# Mutating a minibinder against the kinase RsbW

The binder covered a largely helical face of RsbW, a serine/threonine-protein kinase from Desulfovibrionaceae. That surface combined charged and polar side chains with leucines, aromatic rings and a neighbouring loop.

Target sequence: MNSEFHITERFGSDLKNLSISAAMVKRCKKELSLPEEIAQKIDLAISEAVSNAIRHAEASKEDGIVLSLKLKGQNLIIRVEDNGPGFDFDNVTEPDLENHPSGGYGIFLIKQVMDKVEYKRVGIINKLTMTKNIAFGESEN

Starting binder, 77 residues: MRPEDALERLEEKADYYEENGDDESLELAYKYRRLYRYLRTFLQEGGNEAIKKILIWFLREFDFEEAKEIIEVVLNY

Predicted complex (target, then binder):
């Protein structure tokens, strides 16, 4: 398999640009021969992450969202960058049927389907980094 | 109807709204694609309780009147 896979797209906070991120996932699946289940988890995670970035950059509508997918060893590293105000990633809580705050569950869903999720603000740039192990036929370590 | 057919119908609904191209149709397309992805993930995870809770929250936040039958097919599978 291609050991050097790296694609990057930059786009604005227009909702129609979710089609760009969807196309990147399809390309990734094809080029890395990803199993359907893994590709669908990546698709979910990216769609939630990018829509979150689009929503947060709503006020500016500027071309400030960067989506990159990079293969590093057996891990697909997915990064979504935006230049919005950010959000309180560390205080997103697990859903509770008896206490149902609206919003926030998208990040929790990302955490359920990805192997690692990190978020940090570097200068004025918010960086969400998601990692998915794509080793075929291997269970988690 | 099987869950796979229900999901396909949902995806077709999202495609229809996306092809219309105006802002309101794009919002509907996004809404239904999000529902599609959530339901698909629920089926894949074999009833993972955390994902089930997330789906319930999502369904309470958004009104999917036109997709109620699809939702019931998937949730009762």
């Amino acid at each position: 398999m291609n050991s050097e896979f790296h694609i990057t797209e930059r786009f604005g906070s227009d909702l129609k640009n979710l089609s760009i991120s969807a196309a990147m996932v399809k390309r990734c699946k094809k080029e890395l021969s990803l199993p359907e289940e893994i590709a669908q988890k990546i698709d979910l995670a990216i769609s939630e992450a990018v829509s979150n970035a689009i929503r947060h950059a709503e006020a500016s509508k500027e071309d400030g969202i960067v989506l990159s997918l990079k293969l590093k060893g057996q891990n697909l590293i997915i990064r979504v960058e935006d230049n919005g105000p950010g959000f309180d990633f560390d205080n997103v809580t697990e859903p509770d049927l008896e206490n149902h705050p609206s919003g926030g569950y998208g990040i929790f869903l990302i955490k359920q389907v990805m192997d690692k999720v990190e978020y940090k603000r570097v200068g004025i740039i918010n960086k969400l980094t998601m990692t998915k192990n794509i080793a075929f036929g291997e269970s988690e370590n | 109807m099987r869950p796979e057919d229900a999901l396909e119908r949902l995806e077709e609904k999202a495609d229809y709204y996306e092809e219309n191209g105006d802002d309101e149709s794009l919002e509907l397309a996004y809404k239904y694609r999000r529902l599609y992805r959530y339901l698909r993930t629920f089926l894949q995870e074999g009833g993972n309780e955390a994902i089930k809770k997330i789906l319930i929250w999502f369904l309470r936040e958004f009104d999917f009147e036109e997709a109620k039958e699809i939702i019931e097919v998937v949730l009762n599978y």

All structures and binding effects here were computed, and none was measured. Each trial was compared with the baseline, the best design up to that point. Mutations always refer to the binder, whose helices 2 and 3 formed the interface.

## Trial 1: Y30H+A50G+R60E

The predicted verdict on Y30H+A50G+R60E was weaker binding. H30 stayed against target L15 and L18 but lost the tyrosine's hydrogen bonds to target S51 and R55. G50 gave up contact with target F108 and Q112, while position 60 remained peripheral. Either loss could have mattered.

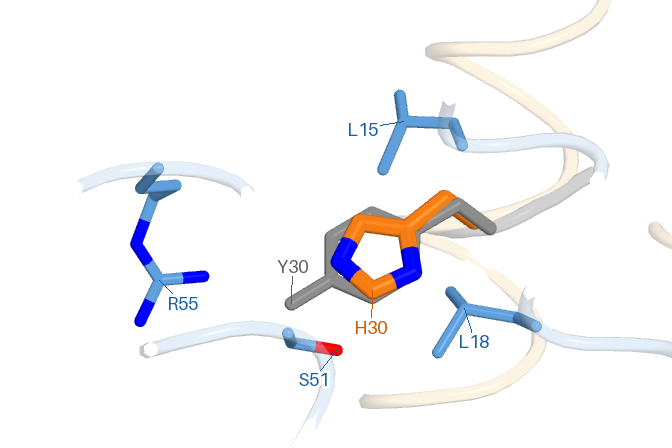
Y30H beside target L15, L18, S51 and R55, with the old side chain gray, the new one orange and target residues blue. In every panel, a dashed line is a polar contact in that particular model; the text counts only contacts that most of the models share.

## Trial 2: R34Y+Y38F+R40T

Swapping in R34Y+Y38F+R40T left a far weaker predicted binder. No reliable pose emerged, so the new contacts were unknown. The mutations removed the groups that had formed salt bridges to target E48 and D43 and a hydrogen bond to E48, plausibly leaving those acids without partners.

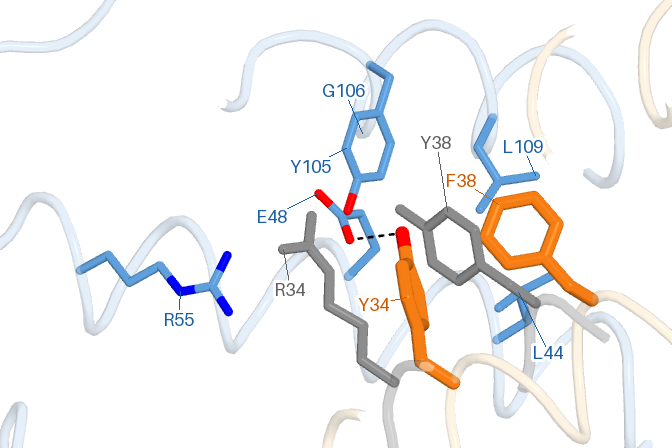
R34Y and Y38F with target L44, E48, R55, Y105 and L109.

## Trial 3: Y38M+R40T+I54W

With Y38M+R40T+I54W, modelled recognition deteriorated sharply. T40 lost the salt bridge to target D43, M38 could not keep the hydrogen bond to target E48, and bulky W54 no longer met target F108. R40T had now featured in both large drops, though never alone.

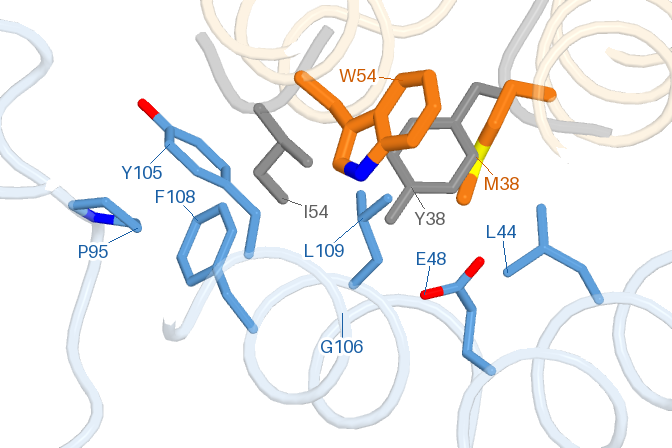
Y38M and I54W near target L44, E48, Y105, F108 and L109.

## Trial 4: Q44S+W57K

The computed verdict on Q44S+W57K was improved binding, and both mutations entered the baseline. S44 gave up a hydrogen bond to target Q40, and K57 only grazed the loop around target P101, where tryptophan had lain extensively. Binder E27 gained a salt bridge to target R55, but the local losses made the improvement hard to explain.

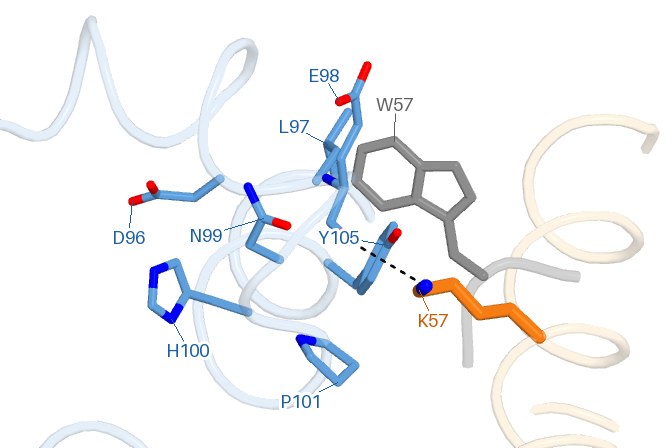
W57K beside target residues D96 to P101 and Y105.

## Trial 5: L26M+I56V

Introducing L26M+I56V gave a weaker predicted binder. M26 touched target K16 as leucine had, and neither residue at 56 held a lasting target contact. The contacts did not account for the decline.

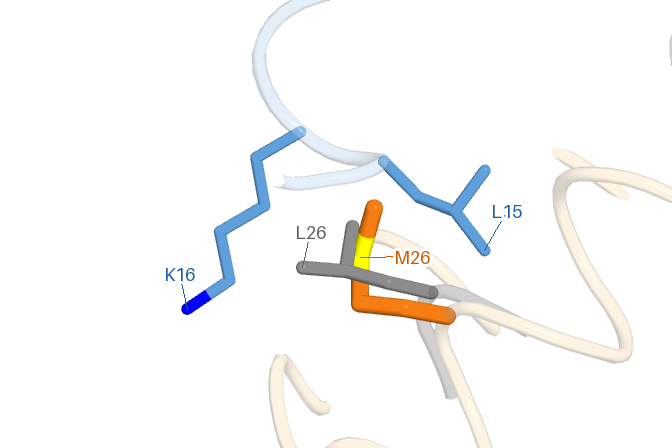
L26M next to target L15 and K16.

## Trial 6: Y38K+T41L+A50L+F58L

Under Y38K+T41L+A50L+F58L, computed recognition deteriorated. K38 formed a salt bridge with target E48 but left target L44, L41 reached target V113, and L58 stayed on target Y105. L50 merely brushed target F108, and binder E27 and Y30 both lost target R55. The new contacts apparently did not offset these losses.

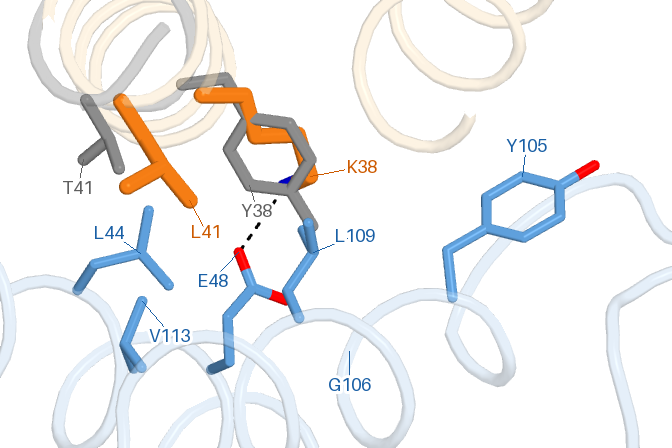
Y38K and T41L with target L44, E48, L109 and V113.

## Trial 7: Y30L+I54V+K57H

For Y30L+I54V+K57H, predicted binding worsened. V54 kept the isoleucine's partners, and H57 added a hydrogen bond to the backbone of target L97. L30, however, no longer reached target S51 or R55, which made the missing tyrosine a reasonable suspect.

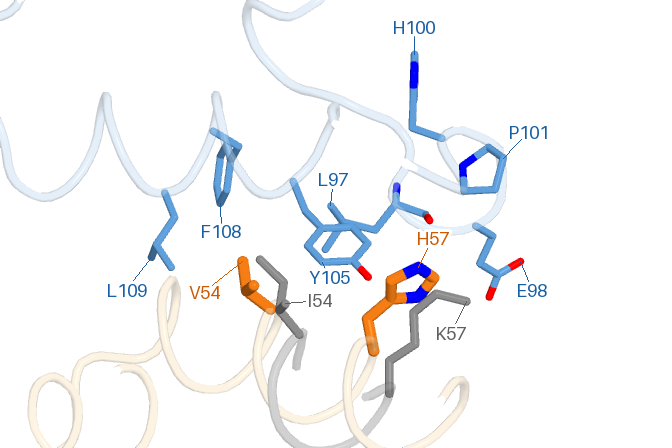
K57H and I54V near target L97, Y105, F108 and L109.

## Trial 8: E27G+Y30M+R40K+E45Y

Swapping in E27G+Y30M+R40K+E45Y produced a much weaker binder in the prediction. G27 and Y45 lost salt bridges to target R55 and K41, respectively, and M30 retained only target L18. K40 paired with target E36 instead of D43, so keeping the positive charge did not preserve the pairing.

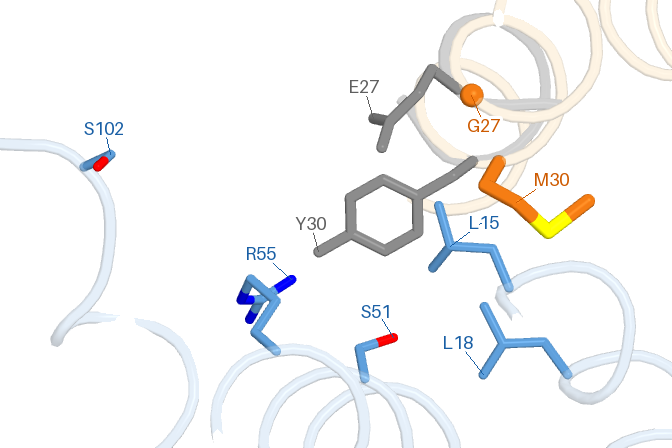
Y30M and E27G beside target L15, L18, S51 and R55.

## Trial 9: T41V+A50K+I54V

With T41V+A50K+I54V, predicted recognition improved, and all three were carried forward. V41, which replaced a hydroxyl with a methyl, touched target Q40 and K41 as well as L44. The long K50 side chain lay along target F108 and Q112, while V54 preserved the existing hydrophobic contacts. Broader packing at 41 and 50 may have helped.

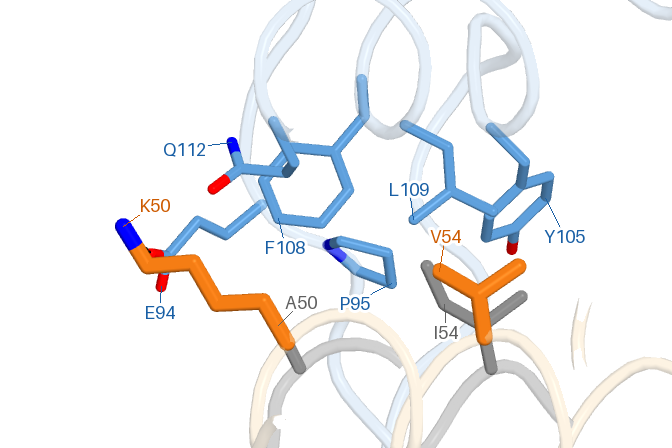
I54V and A50K against target Y105, F108, L109 and Q112.

## Trial 10: E27Y+V41D+K57V+F58M

The modelled verdict on E27Y+V41D+K57V+F58M was far weaker binding. Y27 lost the salt bridge to target R55, and D41 put a charge against nonpolar target L44. Target Y105 lost both its contact with binder F58 and the hydrogen bond that K57 made in this baseline. The cost was probably shared.

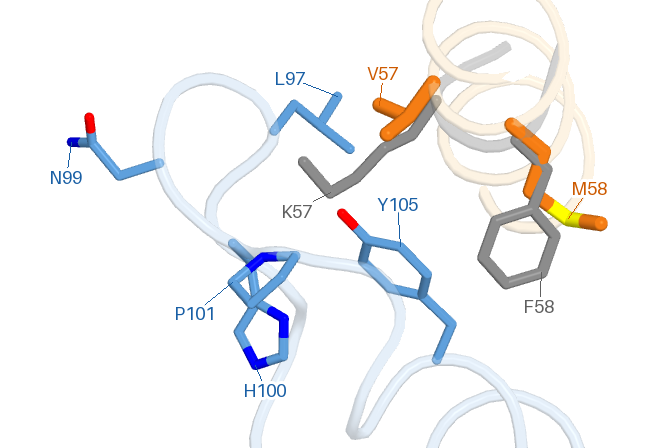
K57V and F58M near target L97, P101 and Y105.

## Trial 11: S44T+K53A+V54E+F58Y

Bringing in S44T+K53A+V54E+F58Y left the binder weaker by prediction. T44 gained a hydrogen bond to target Q40, and Y58 spread onto target P95 and L109. But A53 dropped the salt bridge to target E94, and E54 lost target Y105 and L109. A carboxylate likely suited that hydrophobic patch poorly.

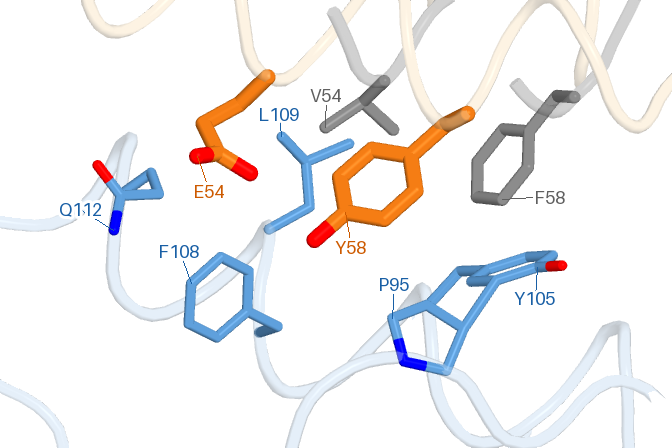
V54E and F58Y with target P95, Y105, F108, L109 and Q112, the old binder overlaid on the new pose.

## Trial 12: E12D+K31H+L75E

After E12D+K31H+L75E, computed recognition continued essentially unaltered, and the baseline stayed. None of these positions engaged the target consistently before or after, which fitted the neutral result.

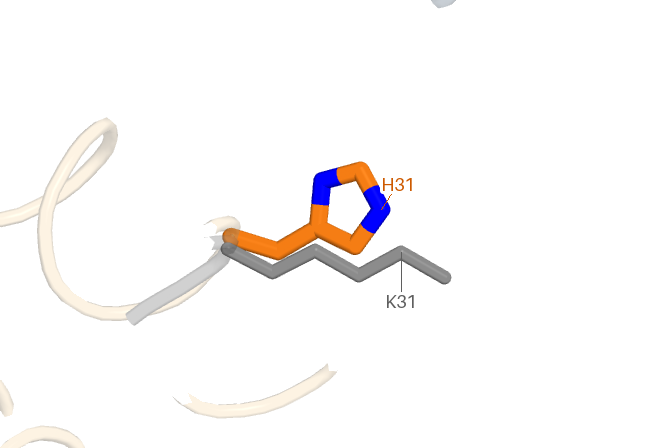
K31H, with no target residue close enough to be drawn.

## Trial 13: R37Q+F58W

For R37Q+F58W, the predicted verdict was worse binding. Q37 hydrogen-bonded to target D43 and S47, but a neutral amide could not keep the salt bridge to D43. W58 still met target Y105, while binder V54 lost target F108. Lost charge or added bulk could have been responsible.

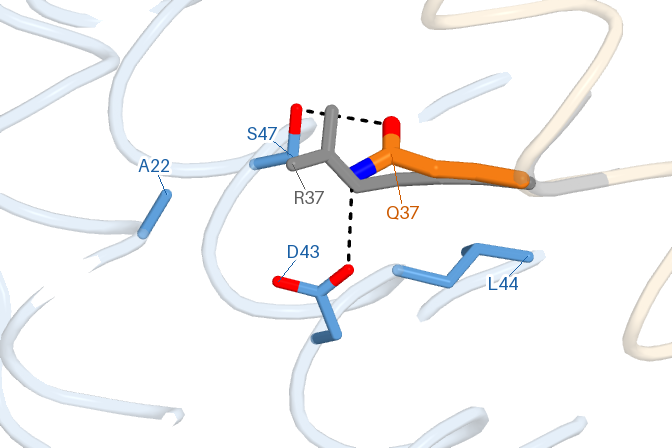
R37Q beside target A22, D43, L44 and S47.

## Trial 14: E27V+Y30H+V54A

Swapping in E27V+Y30H+V54A lowered the expected affinity. V27 and H30 both lost target R55, H30 also left target S51, and the smaller A54 fell short of target Y105. Both ends of the interface thus gave up contacts.

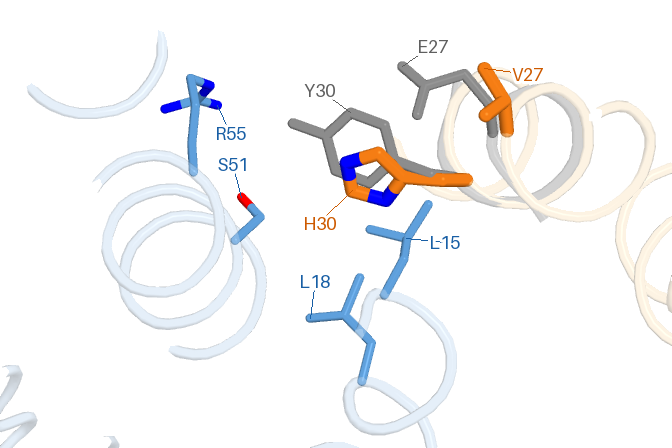
Y30H and E27V near target L15, L18, S51 and R55.

## Trial 15: R37K+F58L

With R37K+F58L, modelled recognition held about level, and neither mutation was adopted. K37 lost target S47 but kept the salt bridge to target D43, while L58 only skimmed target Y105. Set beside trial 13, this suggested that position 37 needed a positive charge more than arginine specifically.

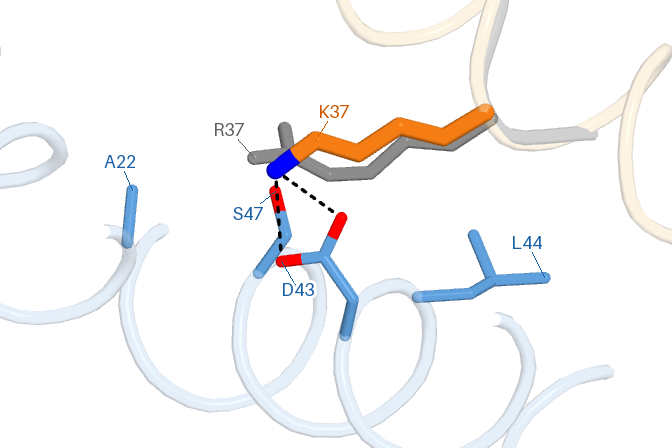
R37K with target A22, D43, L44 and S47.

## Trial 16: D23E+L26M+R37K+Y38I

The computed verdict on D23E+L26M+R37K+Y38I was stronger binding, and all four joined the baseline. M26 reached target L15 as well as K16, K37 kept target D43 and S47, and position 23 remained without a lasting contact. I38 retained only target L109, so the tyrosine's hydrogen bond to target E48 was evidently dispensable here. No single mutation could be credited, especially as L26M and R37K had earlier appeared without a gain.

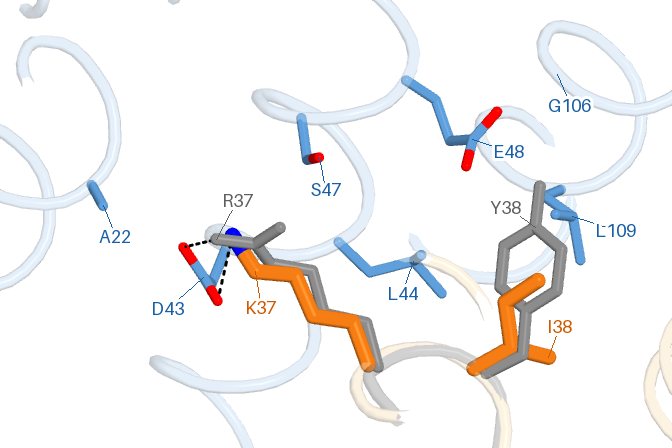
R37K and Y38I near target D43, L44, S47, E48 and L109.

## Trial 17: R34N+S44Y

Introducing R34N+S44Y gave a weaker predicted binder. N34 reduced the salt bridge with target E48 to a hydrogen bond. Y44 gained contact with target E36 and Q40, but binder E45 ended up near the like-charged target E37. Poorer charge matching was a plausible cause.

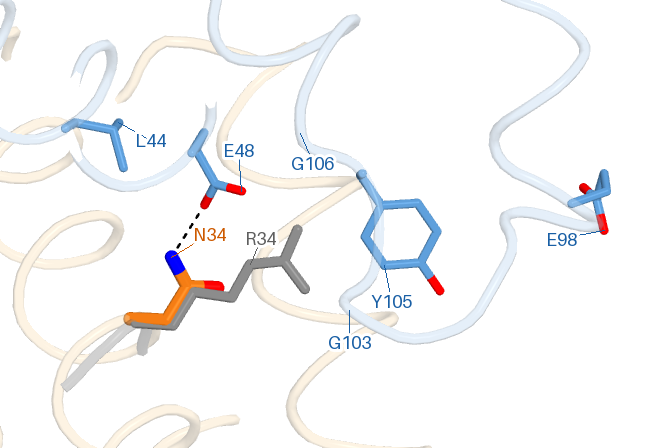
R34N with target L44, E48 and Y105.

## What this target wants from a binder

The best design came from trial 16. It had a confidently modelled interface and was predicted to bind far better than the start, carrying D23E+L26M+R37K+Y38I+T41V+Q44S+A50K+I54V+W57K.

Final sequence: MRPEDALERLEEKADYYEENGDEESMELAYKYRRLYKILRVFLSEGGNEKIKKVLIKFLREFDFEEAKEIIEVVLNY

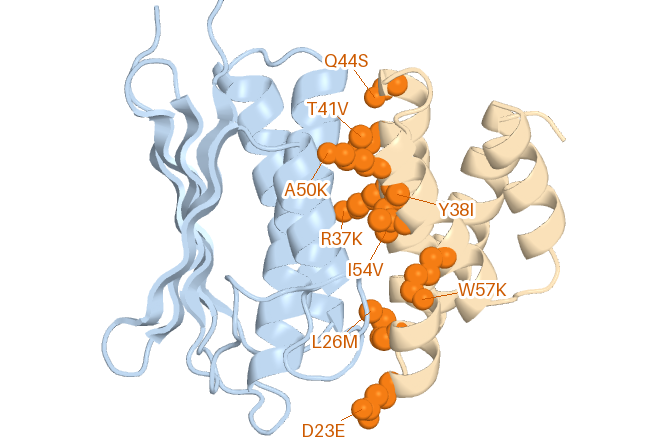
The whole final complex, with the target pale blue, the binder pale orange and side chains that differ from the start as orange spheres.

Since mutations always came in groups, the preferences at single positions remained inferences. Along helix 2, the predictions favored complementary charges: binder E27 for target R55, R34 for target E48, lysine or arginine at 37 and R40 for target D43, and E45 for target K41. They also favored binder Y30, which spanned target L15, L18, S51 and R55.

Compact nonpolar side chains suited the hydrophobic surface, with binder V41 on target L44, I38 and I51 on target L109, and V54 among target Y105, F108 and L109. Binder F58 met target Y105, although leucine appeared tolerable. Helix 3 also carried useful lysine contacts, with K50 along target F108 and Q112, K53 paired with target E94, and K57 hydrogen-bonded to target Y105.

The predictions argued against replacing binder Y30 or R40, removing the charge at 27, 34 or 37, placing acids at 41 or 54, and moving to tryptophan or alanine at 54.